Nanobody variants against a stress responsive A/B barrel domain

The surface covered by this nanobody was a helical stretch and the loop and strand that follow it, on a stress responsive A/B barrel domain from Lewinellaceae. Every structure and binding effect described here was a prediction model's best guess, and none was measured.

Target sequence: MSNAPTPGMIHTVYFWLKPSLSEEERADFVRGAEQLGTVPEVLHFYGGAPAATESRDVTDHSFDYSIHLFFENEAAQLAYQLHPIHLKFVDEQAAKFAVVKVFDSKA

Starting nanobody: QVQLQESGGGLVQAGGSLRLSCTTSGFTSSLFVDSWFRQAPGEEREFVGEINIGDGSTRYADSVKGRFTISRDNAKNTFYLQMNSLKTEDTAVYYCARGFAFLSPEVRRKSPIPWGQGTQVTVSS

The two are predicted to dock like this:
Amino acid sequence: MSNAPTPGMIHTVYFWLKPSLSEEERADFVRGAEQLGTVPEVLHFYGGAPAATESRDVTDHSFDYSIHLFFENEAAQLAYQLHPIHLKFVDEQAAKFAVVKVFDSKA
Amino acid sequence: QVQLQESGGGLVQAGGSLRLSCTTSGFTSSLFVDSWFRQAPGEEREFVGEINIGDGSTRYADSVKGRFTISRDNAKNTFYLQMNSLKTEDTAVYYCARGFAFLSPEVRRKSPIPWGQGTQVTVSS
């Protein structure tokens, strides 16, 4: 049995960035997003651009980047949102967003 | 830059009604919500409710559901808090704010943003 907390929820975010961003601005977004995984409450962090899977009616490859964060519970997710690293990410990066979709699910 | 100005506060008897206004100017985005917070003496600011600029949906704190309604007049760049069935515990300074919809109200309440002076609502028994 693991000594680490068992994940109780998954926080998934899909980002559509403004089309006018330069390559440097897009790279900086990825750098900032990867820092979110360093927040102590985050049990697991995965981020990535759309995978090159086959297009089907139900697939959506139109996003620019996604992040998937695992937390013990809803309280841990809130603590993450209040964490200085998360606030810094919002302060530095939110002007680049065109669309943001958040999916919070039980694990 | 975003500028917000609260108005419409005053003294009202319990059970009465009052409508607050918030005039907004400057940058806007479909990613924003426009929100009301309130602060009673000696307490932290508390979320009251919000309206999503993108889709017009509203959300309210449990303590005010069914009594308070938020609406927006896009032509006037103004959103409103209609307060009905007022209680003495609704006495507070009311503030309007604009923030990103993807942030929780708890995060927005604690963020170091420059709050205005607000508008006082006093509910007498």
């Amino acid at each position: 049995m693991s000594n680490a907390p068992t994940p109780g929820m998954i926080h998934t975010v899909y980002f559509w960035l403004k089309p006018s961003l330069s390559e440097e601005e897009r790279a900086d977004f990825v750098r900032g997003a990867e820092q979110l995984g360093t927040v102590p409450e985050v049990l697991h962090f995965y981020g990535g651009a759309p995978a090159a899977t086959e297009s089907r009616d139900v697939t959506d490859h139109s996003f620019d980047y996604s992040i998937h964060l695992f937390f013990e519970n809803e309280a841990a997710q809130l603590a993450y949102q209040l964490h200085p690293i998360h606030l810094k990410f919002v302060d530095e990066q939110a002007a680049k967003f065109a669309v943001v979709k958040v999916f919070d699910s039980k694990a | 830059q975003v500028q917000l100005q609260e108005s419409g506060g005053g003294l009202v008897q319990a059970g009465g009604s009052l409508r607050l206004s918030c005039t907004t100017s400057g940058f806007t985005s479909s990613l924003f919500v426009d929100s009301w917070f309130r602060q009673a003496p000696g307490e932290e600011r508390e979320f009251v409710g919000e309206i999503n600029i993108g889709d017009g949906s509203t959300r309210y704190a449990d303590s005010v559901k069914g009594r308070f309604t938020i609406s927006r007049d896009n032509a006037k760049n103004t959103f409103y808090l209609q307060m009905n069935s007022l209680k003495t515990e609704d006495t507070a300074v009311y503030y309007c704010a604009r923030g990103f919809a993807f942030l929780s109200p708890e995060v927005r309440r604690k963020s170091p943003i420059p709050w205005g002076q607000g508008t006082q609502v006093t509910v007498s028994s």

Each round mutated the template, meaning the best design so far. The starting nanobody could not be placed reliably on the target, so its contacts were unknown.

Round 1 put leucine in place of Phe102 in the nanobody's third binding loop, CDR3, and predicted affinity was lower. The position stayed hydrophobic but lost its ring, and no dependable contacts explained the cost.

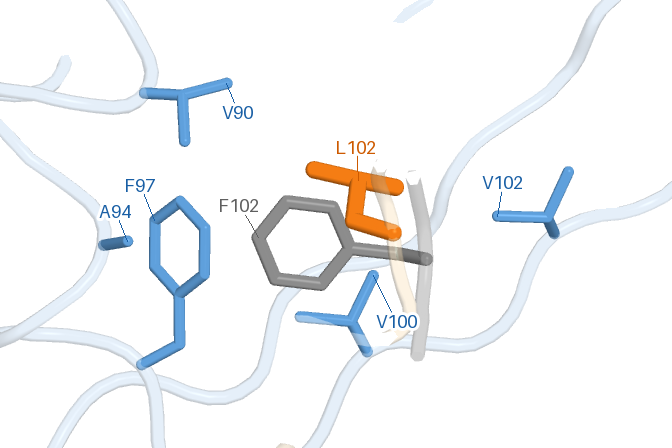
Leucine (orange) in place of Phe102 (gray), with target residues including Val90, Ala94 and Phe97 in blue. Dashes in these pictures mark polar contacts in a single prediction; the description keeps to bonds found in a majority of the models.

With tyrosine in place of Phe102 and histidine in place of Leu103, round 2 was predicted to bind worse. Both mutations made CDR3 more polar, and placement remained uncertain.

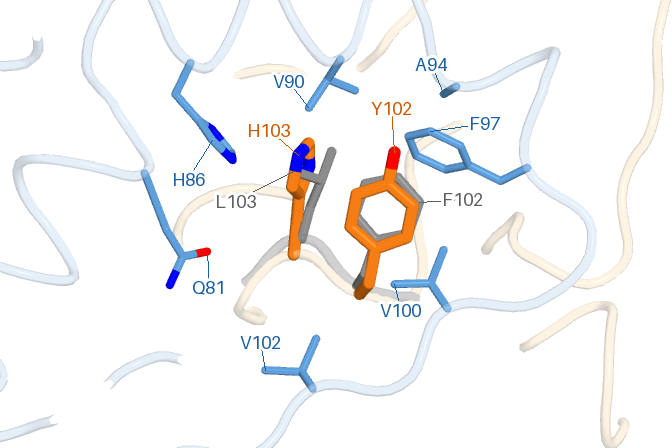
Tyrosine and histidine in place of Phe102 and Leu103, with target Gln81, Val90 and Phe97.

Round 3 combined arginine in place of Phe102, histidine in place of Leu103, isoleucine in place of Glu106 and methionine in place of Val107. Computed binding went down. CDR3 became more positive, but no single mutation could be blamed.

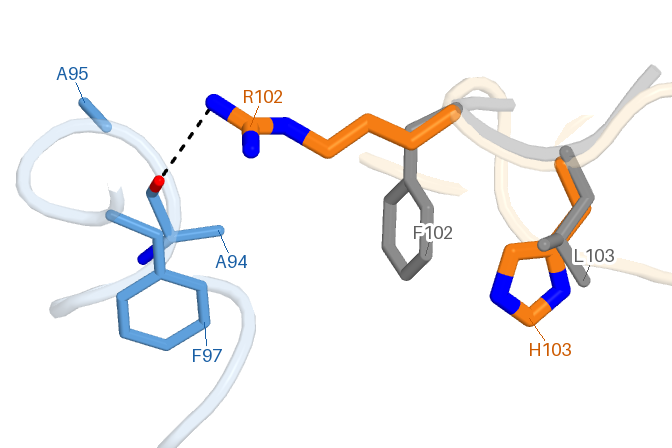
Arginine and histidine in place of Phe102 and Leu103, the old binder overlaid on the new pose, with target Ala94, Ala95 and Phe97.

Glutamine in place of Leu103 left predicted affinity about unchanged in round 4. This variant could be placed, with the glutamine just grazing target Gln81 and Val90, but it was not kept.

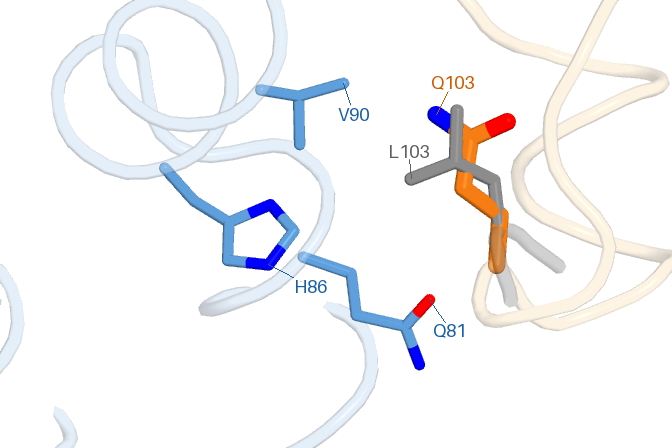
Glutamine in place of Leu103, with target Gln81, His86 and Val90.

Round 5, phenylalanine in place of Leu103, was expected to give a weaker binder. Extra hydrophobic bulk here did not settle the nanobody's position.

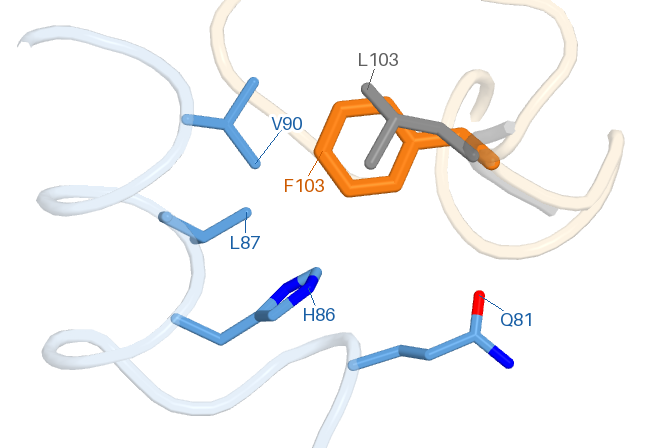
Phenylalanine in place of Leu103, with target His86, Leu87 and Val90.

In round 6, aspartate in place of Phe100 made binding less likely, by the model. A CDR3 ring gave way to a short, negative side chain, with no trustworthy contacts before or after.

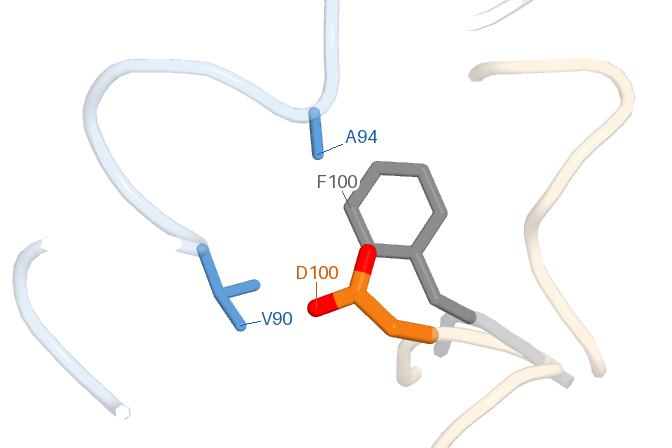
Aspartate in place of Phe100, with target Val90 and Ala94.

Round 7 tried lysine in place of Phe100, and computed binding went down. Placement was still unclear, but losses with both charges suggested that this position preferred a nonpolar side chain.

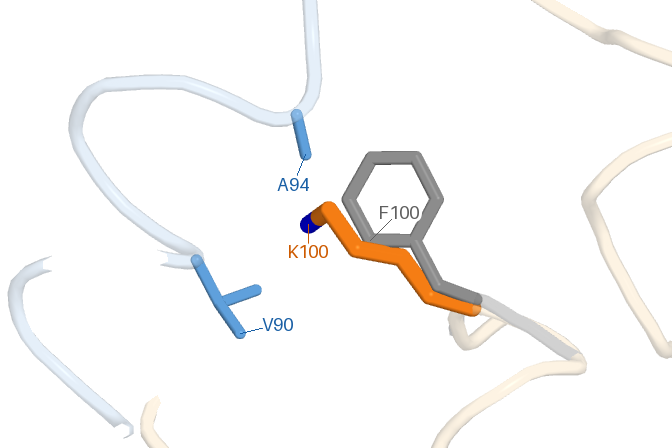
Lysine in place of Phe100, with target Val90 and Ala94.

Round 8 introduced threonine in place of Phe102, asparagine in place of Leu103, leucine in place of Ser104 and glutamine in place of Val107. Predicted affinity was lower. CDR3 lost hydrophobic surface overall, a possible cause that the uncertain structure could not confirm.

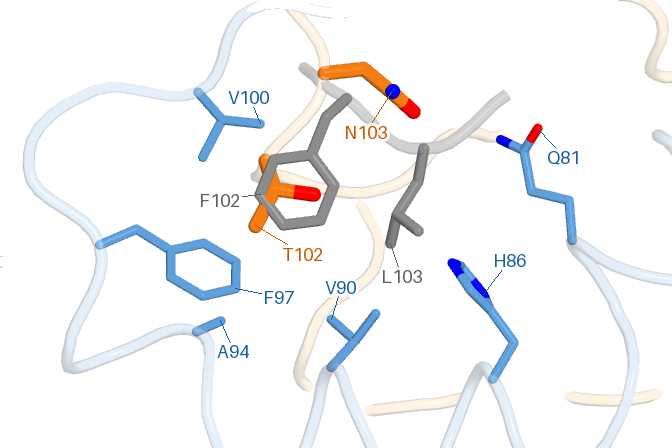
Threonine and asparagine in place of Phe102 and Leu103, with target Gln81, Val90 and Phe97.

With asparagine in place of Leu103 and leucine in place of Val107, round 9 was predicted to bind worse. No reliable contacts showed why.

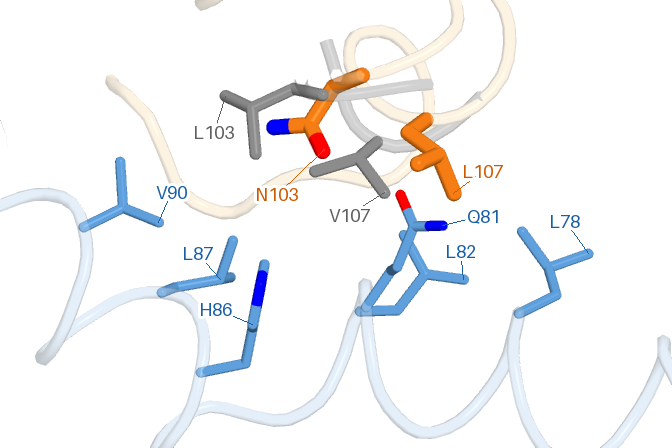
Asparagine and leucine in place of Leu103 and Val107, with target Gln81, Leu82 and Val90.

Round 10 paired phenylalanine in place of Leu31, in CDR1, with asparagine in place of Ile113, in CDR3. The model rated binding less likely, and the complex was too uncertain to interpret. The starting nanobody remained the template.

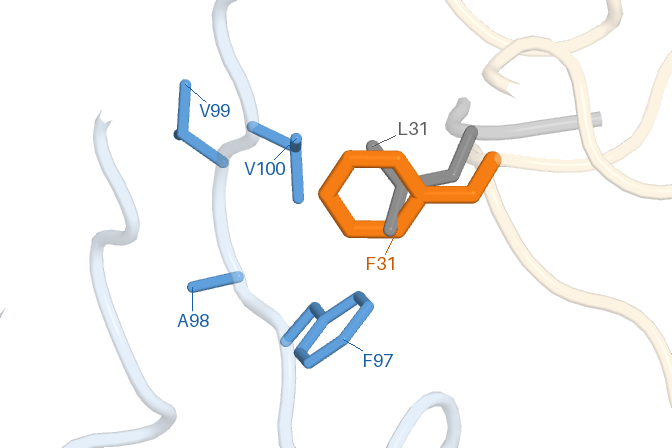
Phenylalanine in place of Leu31, with target Phe97, Ala98 and Val99.

Round 11 put tryptophan in place of Phe100, and predicted affinity was far higher. The nanobody now took a defined position, with Trp100 resting against target Val90 and Ala94. These small, nonpolar helix residues plausibly left room for a broad ring, which tryptophan filled better than phenylalanine and neither charged residue could supply. This variant became the template.

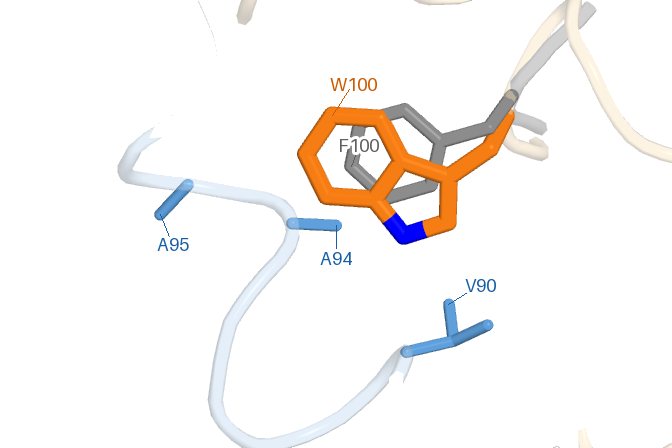
Tryptophan in place of Phe100, with target Val90, Ala94 and Ala95.

Round 12 brought methionine in place of Phe32, in CDR1, and arginine in place of Ser57, in CDR2. Computed binding went up. Neither position touched the target consistently before or after, and binder Phe102 lost its contact with target Val100, so the contacts did not explain the gain. Both mutations were carried forward.

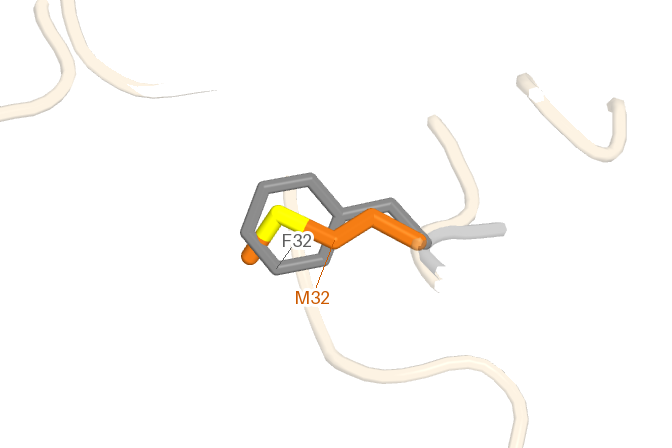
Methionine in place of Phe32, with no target residue near enough to draw.

Round 13 used tyrosine in place of Phe102, aspartate in place of Glu106, tyrosine in place of Val107 and arginine in place of Lys110. It was expected to be a far weaker binder. In the template, Phe102 had lain against target Val90, Ala94 and Phe97, Glu106 against target Leu78, Val107 against target Gln81 and Leu82, and Lys110 against that same leucine. The variant lost its defined placement. A hydroxyl in a nonpolar patch or crowding at the helix could have contributed, and the template stood.

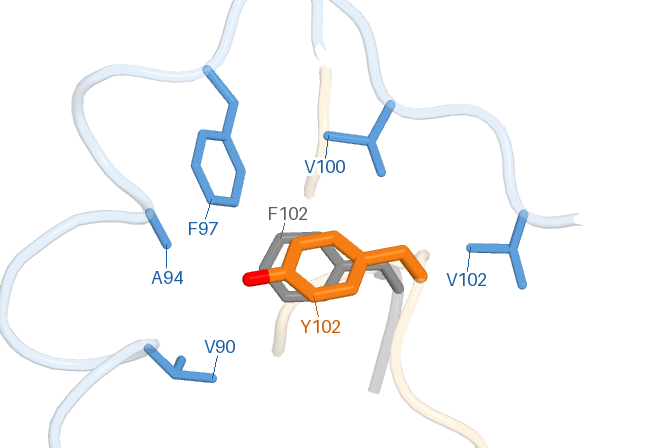
Tyrosine in place of Phe102, with target Val90, Ala94 and Phe97.

In round 14, tyrosine in place of Val107 and isoleucine in place of Ser111 sent computed binding sharply down. Valine had met target Gln81 and Leu82, whereas tyrosine met Leu78 and Gln81. Isoleucine pressed against target Leu87, which serine had only brushed. The larger side chains may have fitted the helix poorly despite making contact, and neither was kept.

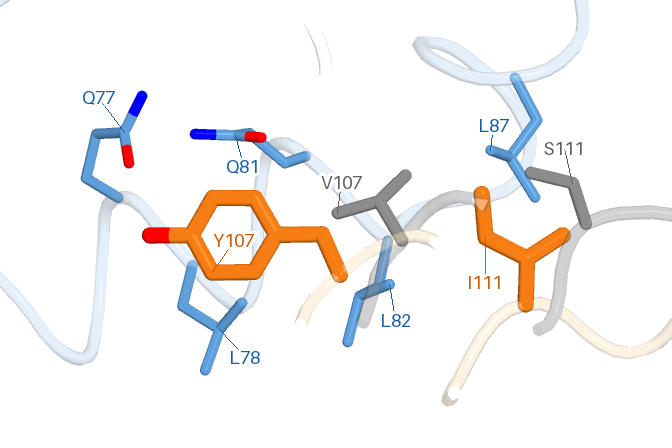
Tyrosine and isoleucine in place of Val107 and Ser111, with target Leu78, Gln81, Leu82 and Leu87.

Round 15 had leucine in place of Trp100, serine in place of Leu103, leucine in place of Val107 and valine in place of Ser111. It was predicted to bind far worse and was dropped. The template's Trp100 had covered target Val90, Ala94 and Ala95, with its Leu103 also on Val90. Shrinking both probably removed useful packing, although the variant could not be positioned well enough to check.

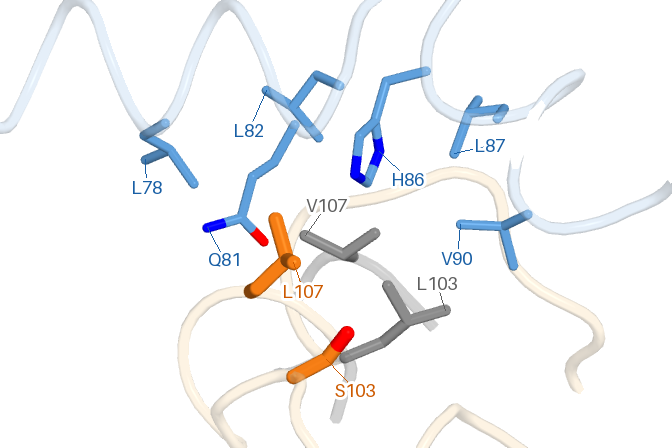
Serine and leucine in place of Leu103 and Val107, with target Gln81, Leu82 and Val90.

Round 16 combined phenylalanine in place of both Leu31 and Trp100, isoleucine in place of Val107 and arginine in place of Lys110. By the model, binding was much less likely, so the template stayed. Its contacts, including binder Leu31 on target Phe97 and Ala98, gave way to an uncertain placement. Round 11 made the loss of tryptophan the leading suspect, without clearing the other mutations.

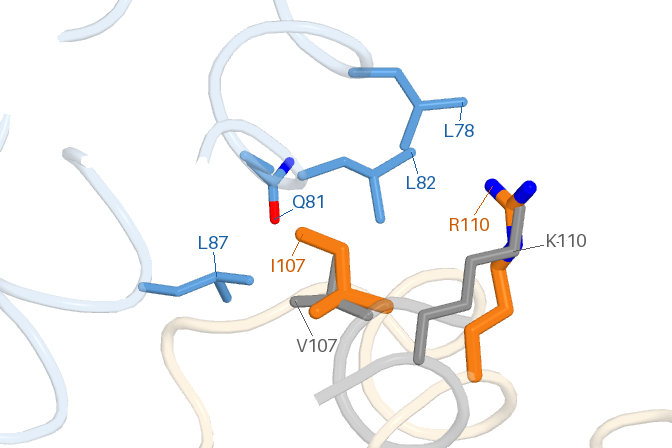
Isoleucine and arginine in place of Val107 and Lys110, with target Leu78, Gln81 and Leu82.

Round 17 introduced glutamate in place of Ser30, valine in place of Pro105, arginine in place of Lys110 and alanine in place of Ser111. Predicted affinity was higher. Arginine lay against target Leu82 as lysine had, and alanine skimmed target Leu87 as serine had. Binder positions 30, in CDR1, and 105, in CDR3, still made no lasting contact. Binder Phe102 regained target Val100, perhaps through a small loop adjustment, but no one mutation could be credited. All four entered the template.

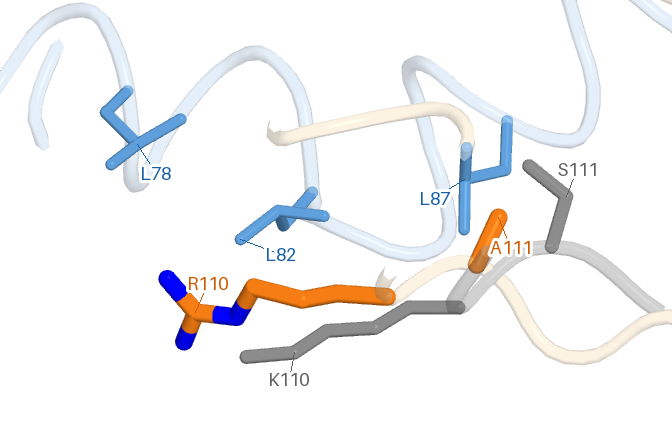
Arginine and alanine in place of Lys110 and Ser111, with target Leu78, Leu82 and Leu87.

With glutamine in place of Met32, computed binding held about level in round 18. Neither side chain engaged the target steadily, and methionine stayed.

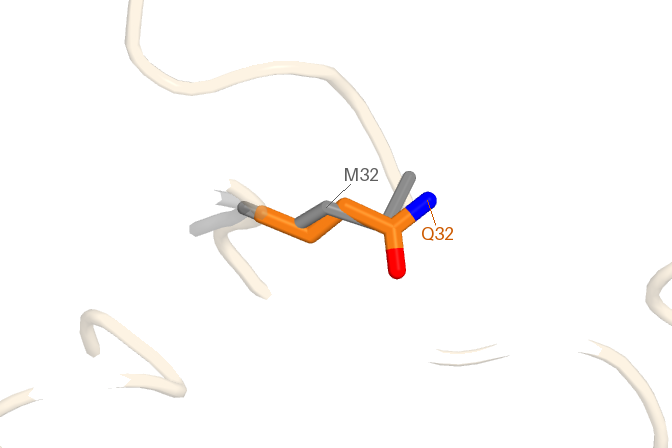
Glutamine in place of Met32, with no target residue close enough to show.

The best design overall came from round 17. It had a confidently modelled interface and was predicted to bind far better than the start, differing from it by Glu30, Met32, Arg57, Trp100, Val105, Arg110 and Ala111.

Final nanobody: QVQLQESGGGLVQAGGSLRLSCTTSGFTSELMVDSWFRQAPGEEREFVGEINIGDGRTRYADSVKGRFTISRDNAKNTFYLQMNSLKTEDTAVYYCARGWAFLSVEVRRRAPIPWGQGTQVTVSS

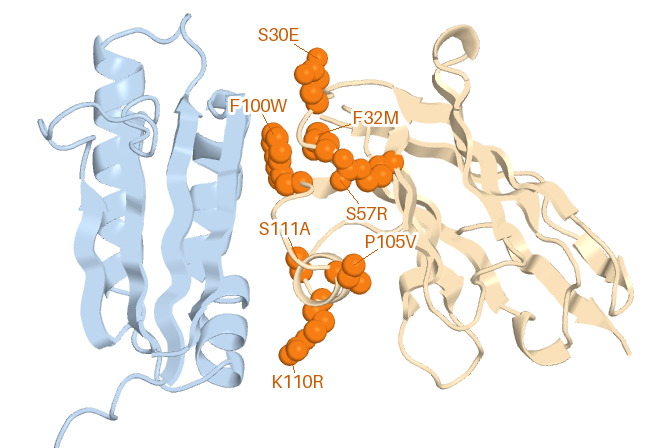
The final complex, with the target pale blue, the binder pale orange and side chains that differ from the start as orange spheres.

The predictions favored a largely hydrophobic interface carried by CDR3. The clearest preference was tryptophan at binder position 100, over target Val90, Ala94 and Ala95. Beside it, Phe102 offered a nonpolar ring to target Val90, Ala94, Phe97 and Val100, and Leu103 also met target Val90, though glutamine had been tolerated there in the starting design. Binder Glu106, Val107 and Arg110 lined target Leu78, Gln81 and Leu82, suggesting a compact side chain between two long ones whose carbon stems can rest on leucine. From CDR1, Phe27 covered target Ala95, and Leu31 covered target Phe97 and Ala98.

The predictions disfavored charge or a smaller ring at binder position 100, leucine at 102 and phenylalanine at 103. They also argued against polar residues at 102 and larger ones at 107, with less certainty, because those were only tried alongside other mutations.